A tyrosine in a loop of the target, a bacterial M67 family peptidase, meets both chains of the starting antibody Fv. Nearby lie a proline and an arginine, both contacted by the heavy chain.

Target: MIEIPKNIYEEMISYVRSKLPNEACGILAGTDNCVKRIYKMRNVDESPESYLMDPHEQIRVMKDIRENDMKMLAIFHSHPYTPARPSEKDINMAFYDDVHYIIISFMTNIPDVKAFKIIEKTTTMEKIIIKD

Starting antibody: VH: DVQLQESGPSLVKPSQTLSLTCSVTGDSGYIYLWSWIRKFPGNRLEYMGYVNDSGKTYYNPSLKSRISITRDTSKNQYYLDLNSVTTEDTATYYCANEIVGYWGQGTLVTVSA VL: DIVLTQSPATLSVTPGNSVSLSCRASQSVGSALHWYQQKSHESPRLLIKAAGYLASGIPSRFSGSGSGTDFTLSINSVETEDFGMYFCQQVYGKYHTFGGGTKLEIK

Predicted starting complex, target first:
């Protein structure tokens, strides 16, 4: 499970919504599965159905995470037109066993947000806890 | 439910600016991409452009700098301005959100000398 | 620019029979393709999003399939209310484009 402060959760939704019709992506960092910081990442694909975080930004963000004694807790991205579940591409590109993959779908009127662990191409749904 | 309605003049003279308003009613809290689309005589649809939640716009290259799409979120209104119109701009104009599939009823605009 | 070619231009069908409508893209659009129905004097109505996802309130006799460049809209057991124009739209590129349409009419 992953715990996300309400203000960071709302910021994540607002960010990915602002990038429609393209997918948007980013990183959530913190300690002990409790998110403390959001990193909004550029999607270099500029595509409504795929994302790739900017590699130069990713390097800088990982250094910042380490320098602040945090871990990368989640990688998030959005699905403008499809459900909140990992695509085959998402599964094939999931290189982190210890990270939550969060997907925000705009397929329905209310954004649908789900978290997953992806280990050896096996997907397991994970609980999101929003903290006030 | 969300409803979209276009309004504006039905007759515009050549060289003038066509100005249309899209009024949104209902729950619009989750609809953040607003498009203008037109249908020419002969059933051809043309995507004109969008404005998104960040205010970023995209315009069809064929319309170049003639087009402007703006919004007033306090009024739940979206605007189309098309400059220097000709008779070739005669069409039914729609506002739409193609992410969730909401379309207005459309408004016929005739450009005539 | 991504060109969408719909075929046939007109399809005549007896109610109760099934039909398939084709949309072909000039380059891959992945799954970012929508299908619309437009009846006379009405606005377009979204039928299928992202190639295969049925839109809210659309009867299950409608289905979509395909990816890349070749897409199909299928209507099982056509009803009299289904006659009208059908358009595909790609939303993959920055310049969203529509197909020329297929008219579905009573045989």
């Amino acid at each position: 499970m992953i715990e996300i402060p309400k203000n960071i959760y709302e910021e994540m939704i607002s960010y990915v919504r602002s990038k429609l019709p393209n997918e948007a992506c980013g990183i959530l960092a913190g300690t002990d599965n409790c998110v403390k910081r959001i990193y909004k990442m550029r999607n270099v694909d500029e595509s409504p159905e795929s994302y790739l975080m900017d590699p130069h930004e990713q390097i800088r963000v990982m250094k910042d995470i380490r320098e602040n004694d945090m871990k990368m807790l989640a990688i998030f991205h959005s699905h403008p037109y499809t459900p909140a579940r990992p695509s085959e591409k998402d599964i094939n590109m999931a290189f982190y066993d210890d990270v939550h993959y969060i997907i925000i779908s705009f397929m329905t009127n209310i954004p649908d947000v789900k978290a997953f662990k992806i280990i050896e191409k096996t997907t397991t749904m994970e609980k999101i806890i929003i903290k006030d | 439910d969300v409803q979209l309605q276009e309004s504006g003049p039905s007759l515009v003279k050549p060289s003038q600016t066509l100005s249309l308003t899209c009024s949104v009613t209902g729950d619009s809290g989750y609809i953040y991409l607003w498009s203008w689309i037109r249908k020419f005589p002969g059933n051809r649809l043309e995507y004109m452009g969008y404005v998104n939640d960040s205010g970023k716009t995209y315009y069809n290259p064929s319309l170049k700098s003639r087009i402007s799409i703006t919004r007033d979120t306090s009024k739940n209104q979206y605007y189309l301005d098309l400059n220097s119109v000709t008779t070739e701009d005669t069409a039914t104009y729609y506002c739409a959100n193609e992410i969730v599939g909401y379309w207005g009823q459309g408004t016929l605009v005739t450009v005539s000398a | 620019d991504i060109v969408l070619t719909q075929s046939p231009a007109t399809l005549s069908v007896t109610p109760g029979n099934s039909v398939s409508l084709s949309c072909r893209a000039s380059q891959s659009v992945g799954s970012a393709l929508h299908w619309y129905q437009q009846k006379s004097h009405e606005s377009p109505r979204l039928l299928i999003k992202a190639a295969g996802y049925l839109a809210s309130g659309i009867p299950s006799r409608f289905s979509g399939s395909g990816s890349g460049t070749d897409f199909t809209l299928s209507i099982n057991s056509v009803e009299t209310e289904d006659f009208g124009m059908y358009f595909c739209q790609q939303v993959y590129g920055k310049y969203h484009t529509f197909g020329g349409g297929t008219k579905l009419e009573i045989k």

These target residues are Y81, P21 and R17. Antibody residues are marked HC (heavy chain) or LC (light chain) and numbered sequentially along each. Every variant is made from the template, the best design so far. All structures and changes in binding here are computed predictions, not measurements.

## HC position 30

Is binding predicted to improve with HC Y30->W? This CDR-H1 tyrosine rests against target N109, I110 and P111.

Result: No, it is far worse. The variant has no reliable pose, perhaps because the larger indole cannot fit beside this loop.

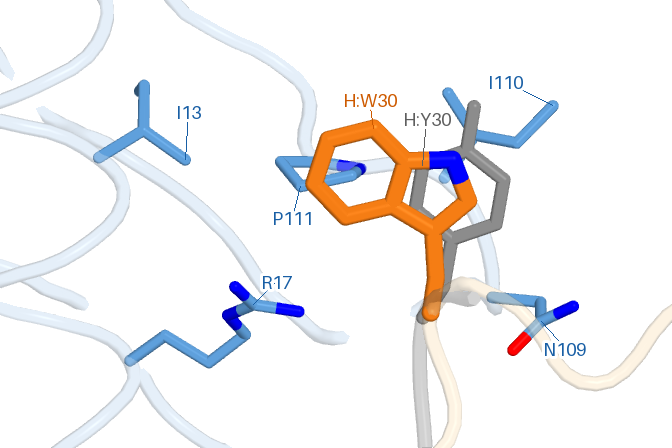
HC Y30->W, old side chain gray and new orange, with target R17, N109, I110 and P111 in blue. These views use one predicted model apiece and draw its polar contacts as dashes; the text goes by what most predictions agree on, which may be fewer bonds.

## HC 33 and 100, LC 92

How should HC L33->I/HC V100->A/LC Y92->R rank against the template? The leucine contacts target P21, the valine grazes target T108 and N109, and the tyrosine skims target S47, P48 and E49.

Result: Below it in predicted binding. No dependable structure emerges to show which replacement is responsible.

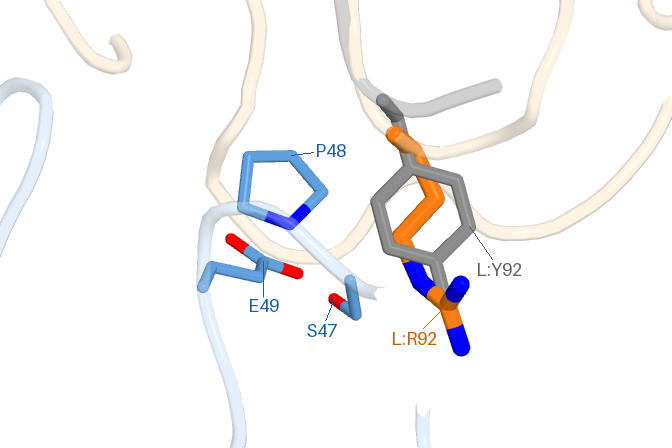
LC Y92->R beside target S47, P48 and E49.

## HC 30 and 54

Is HC Y30->S/HC S54->D expected to bind worse? The tyrosine lies along target N109 to P111, and the serine hydrogen-bonds to the backbone of target S18.

Result: Yes, far worse, with no settled pose. Aspartate might be repelled by a backbone carbonyl, though its effect is not isolated.

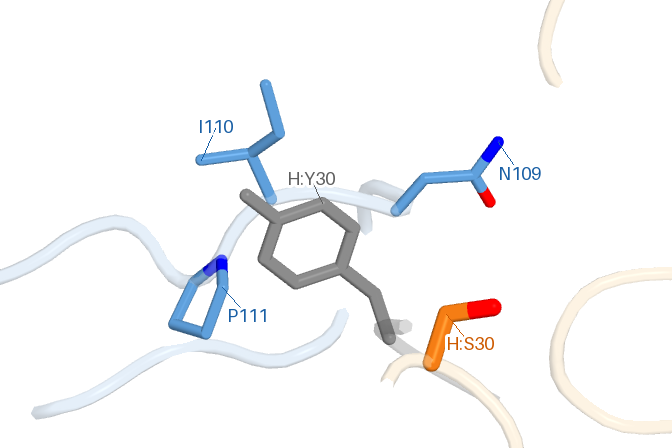
HC Y30->S with target N109, I110 and P111.

## HC 33 and 53, LC 34

Does modelled binding improve with HC L33->Y/HC D53->Q/LC H34->M? The leucine meets target P21, the aspartate forms a salt bridge with target R17, and the histidine contacts target Y81.

Result: No, it is much worse, and the pose is uncertain. Losing the charge pair or disturbing either packing contact could be to blame.

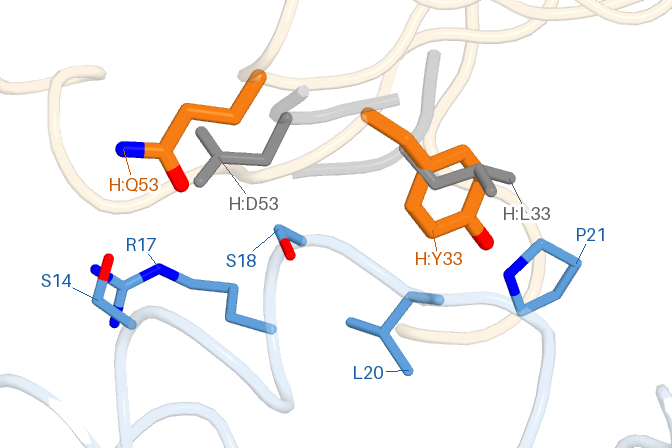
HC D53->Q/HC L33->Y laid onto the template's pose, with target R17, S18, L20 and P21.

## LC position 29

Where should LC V29->N rank? This CDR-L1 valine only brushes target E49.

Result: Far below the template in predicted binding, without a trustworthy pose. So faint a contact does not explain this; the valine may instead support its own loop through hydrophobic packing.

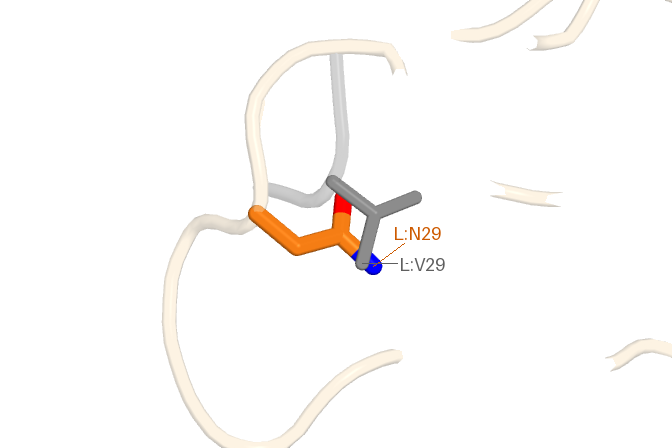
LC V29->N, with no target residue close enough to draw.

## HC 33, LC 29 and 53

Is HC L33->I/LC V29->Y/LC Y53->W predicted to bind worse? The leucine sits against target P21, the valine grazes target E49, and the tyrosine covers target T82, P83 and M107.

Result: Yes, much worse. The antibody cannot be placed reliably. Two enlarged side chains may crowd the light-chain loops, but the three effects cannot be separated.

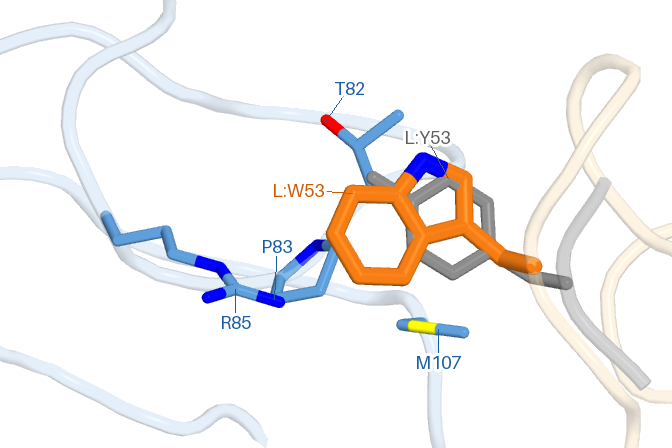
LC Y53->W with target T82, P83, R85 and M107.

## LC position 49

Does LC K49->V improve computed binding? This framework lysine hydrogen-bonds to the backbone of target M107.

Result: No, it is far worse, with no convincing pose. Valine is short and has no side-chain donor, suggesting that lysine's reach and hydrogen bond matter.

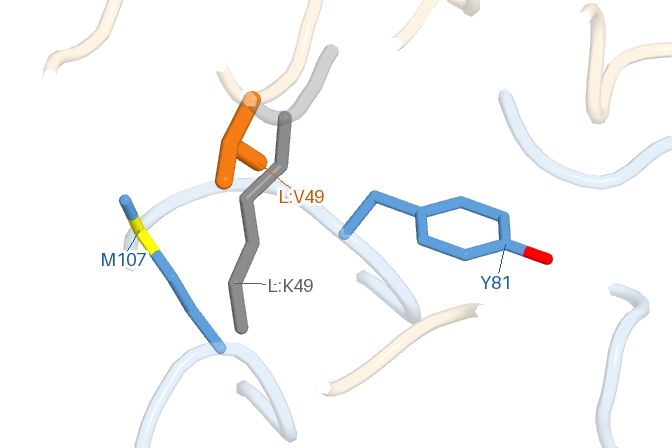
LC K49->V laid onto the template's pose, with target Y81 and M107.

## HC 50 and 99

How should HC Y50->F/HC I99->Y rank? Both original residues press on target P21, and the isoleucine also meets target Y81.

Result: Far below the template in modelled binding. The pose is unresolved. Tyrosine may be too bulky between target P21 and Y81, although the hydroxyl lost at HC 50 could also count.

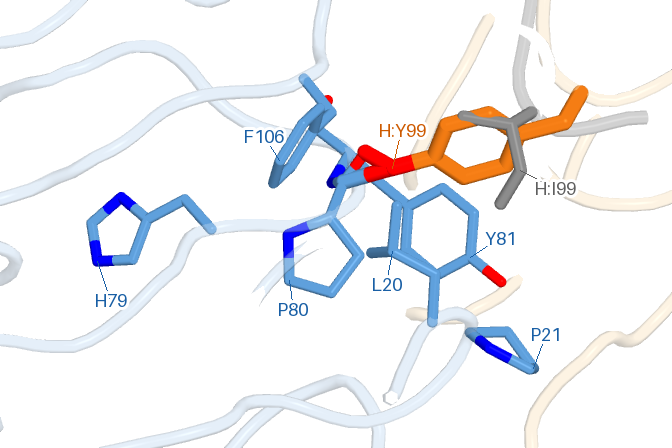
HC I99->Y among target L20, P21, Y81 and F106.

## HC position 98

Is HC E98->G expected to bind worse? This CDR-H3 glutamate makes only glancing contact with target Y81.

Result: No, better, and it becomes the template. Glycine also hardly touches the target, but contacts shift elsewhere. HC I99 gains packing with target L20, LC K49 with target M107, and LC S31 adds a hydrogen bond to target E49, while LC K94 loses its salt bridge to target E46. Removing a charged side chain may let CDR-H3 settle against this largely nonpolar patch.

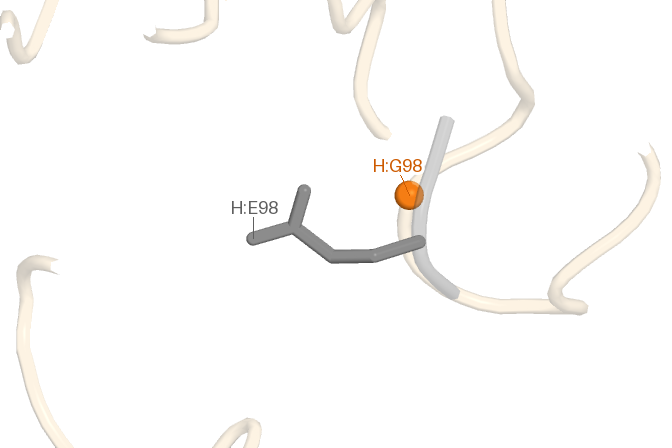
HC E98->G, with no target residue near enough to show.

## HC position 30

Is binding predicted to improve with HC Y30->S alone? In the new template, the tyrosine still lies against target N109, I110 and P111.

Result: No, it is about the same, and the template stays. Serine keeps only the target N109 contact, so the ring's broader packing appears dispensable here.

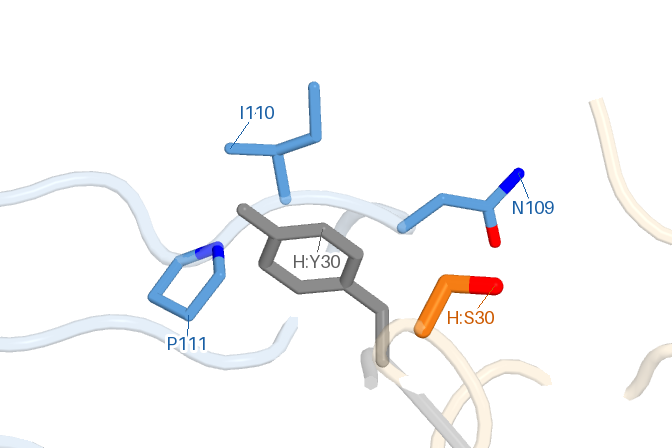
HC Y30->S beside target N109, I110 and P111.

## HC 54 and 100

Where should HC S54->G/HC V100->L rank? The serine now just grazes target S18, and the valine rests on target T108.

Result: Above the template in predicted binding, so both replacements are kept. Leucine reaches target N109 as well as T108, glycine still grazes target S18, and LC S31 loses its added hydrogen bond to target E49. The longer nonpolar side chain may fill space better, though glycine could contribute too.

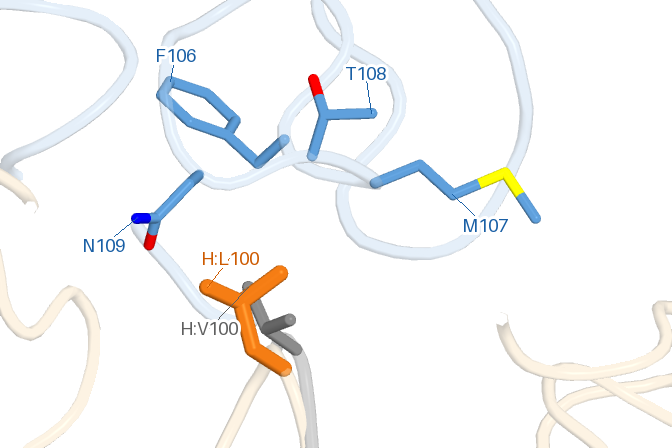
HC V100->L with target F106, M107, T108 and N109.

## HC 30, LC 93

Is HC Y30->S/LC G93->S expected to bind worse? The tyrosine now leans on target R17, while the glycine has no lasting target contact.

Result: No, about equally, and neither replacement is kept. HC S30 brushes target N109, LC S93 makes no steady contact, and LC Y92 loses its packing with target P48. These contacts seem to matter little overall.

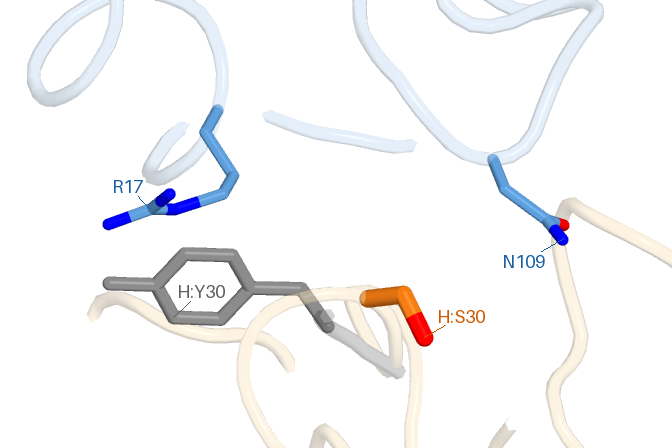
HC Y30->S with target R17 and N109.

## HC 30 and 31, LC 55

Does modelled binding improve with HC Y30->S/HC I31->V/LC A55->Q? The tyrosine contacts target R17; the other two have no consistent target partner.

Result: Yes, and all three enter the template. HC S30 packs against target N109, HC V31 still lacks steady contact, and LC Q55 just reaches target M107. Since serine alone is neutral in an earlier template, the other replacements may supply the gain, but their contacts hardly explain it.

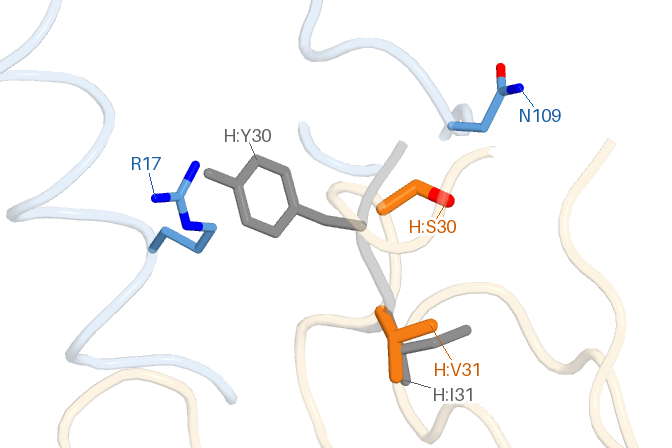
HC Y30->S/HC I31->V with target R17 and N109.

## HC 50, LC 49

How should HC Y50->L/LC K49->V rank? The tyrosine flanks target P21, while the lysine lies against target Y81 and hydrogen-bonds to the target M107 backbone.

Result: Far below the template in computed binding, with no clear pose. The lysine replacement, already damaging alone, may be enough to account for this.

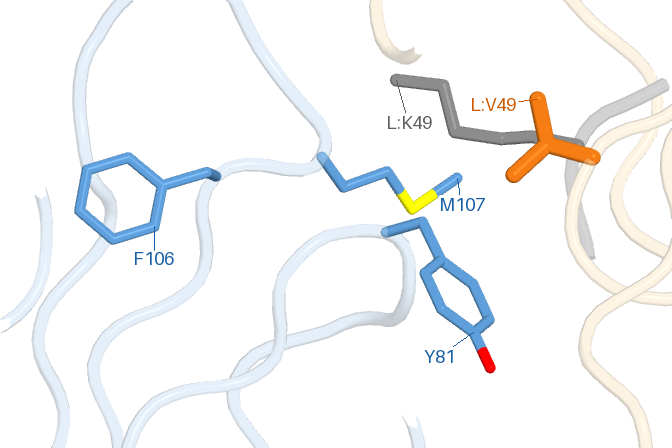
LC K49->V with target Y81, F106 and M107.

## HC 33, LC 49

Is HC L33->T/LC K49->E predicted to bind worse? The leucine touches target P21, and the lysine links target Y81 and M107.

Result: Yes, far worse, and no reliable pose is found. Glutamate cannot donate lysine's hydrogen bond, and threonine offers the proline less nonpolar surface; either could hurt.

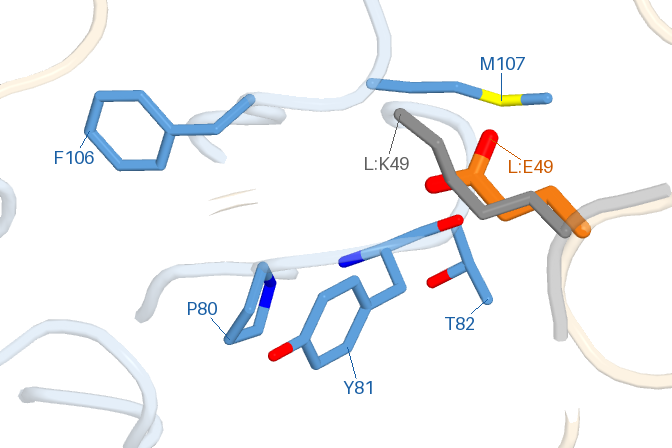
LC K49->E laid onto the template's pose, with target Y81, F106 and M107.

## LC position 30

Does LC G30->S improve predicted binding? This glycine lightly touches target E49.

Result: No, it is worse, even though serine gains a hydrogen bond to target E49. The loop may prefer glycine's backbone freedom, and a new hydrogen bond may not repay the cost of displacing water.

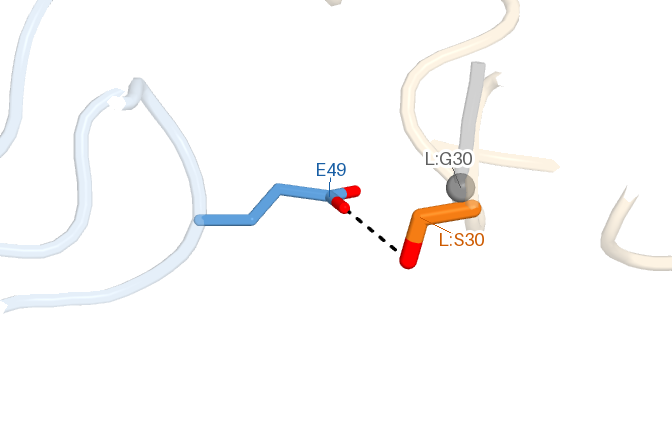
LC G30->S beside target E49.

## LC position 53

Where should LC Y53->S rank? This CDR-L2 ring spans target T82, P83 and M107.

Result: Below the template in modelled binding. Serine only skims target M107. Elsewhere, the HC G29 backbone gains a hydrogen bond to target R17, and HC Y32 bonds to the target T108 backbone and meets target P111. These gains apparently cannot offset the lost ring.

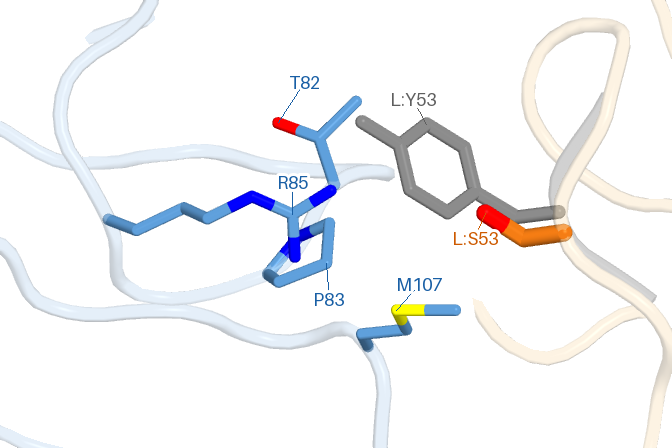
LC Y53->S with target T82, P83, R85 and M107.

## What does this target want?

The best design carries HC Y30->S/HC I31->V/HC S54->G/HC E98->G/HC V100->L/LC A55->Q. It is predicted to bind far better than the start, with moderate confidence in its modelled interface.

Final antibody: VH: DVQLQESGPSLVKPSQTLSLTCSVTGDSGSVYLWSWIRKFPGNRLEYMGYVNDGGKTYYNPSLKSRISITRDTSKNQYYLDLNSVTTEDTATYYCANGILGYWGQGTLVTVSA VL: DIVLTQSPATLSVTPGNSVSLSCRASQSVGSALHWYQQKSHESPRLLIKAAGYLQSGIPSRFSGSGSGTDFTLSINSVETEDFGMYFCQQVYGKYHTFGGGTKLEIK

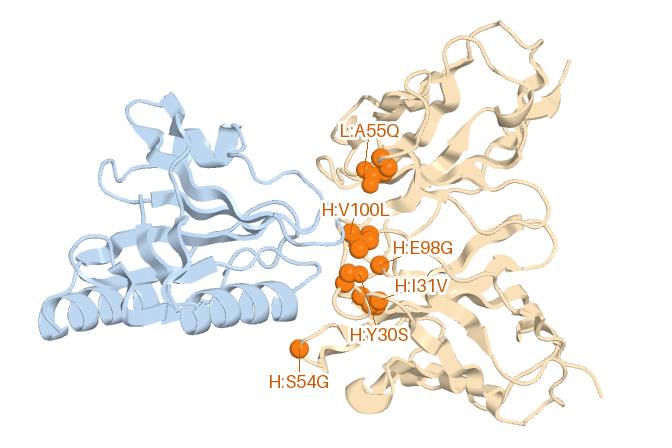
The final complex, target pale blue and antibody pale orange, with side chains that differ from the start as orange spheres.

The predictions favor close, largely nonpolar packing around two target rings. HC L33, HC Y50 and LC H96 surround target P21, LC H34 and LC V91 meet target Y81, and aliphatic HC I99 bridges both. They also favor lysine at LC 49, long enough to hydrogen-bond to the target M107 backbone, and tyrosine at LC 53 over target T82, P83 and M107.

Acidic HC D53 pairs with target R17, the HC N52 amide bonds to the backbone of target S18 and L20, and aromatic HC Y32 covers target R17, L20 and F106, though none is tested alone. Glycine is favored at HC 98 and LC 30, as is HC L100 together with HC G54. Serine suffices at HC 30 in the later templates.

The predictions argue against tryptophan at HC 30, asparagine at LC 29, serine at LC 30 or 53, and losing LC K49. Replacements at HC 33, 50 and 99 also fare poorly, but are tried only in combinations.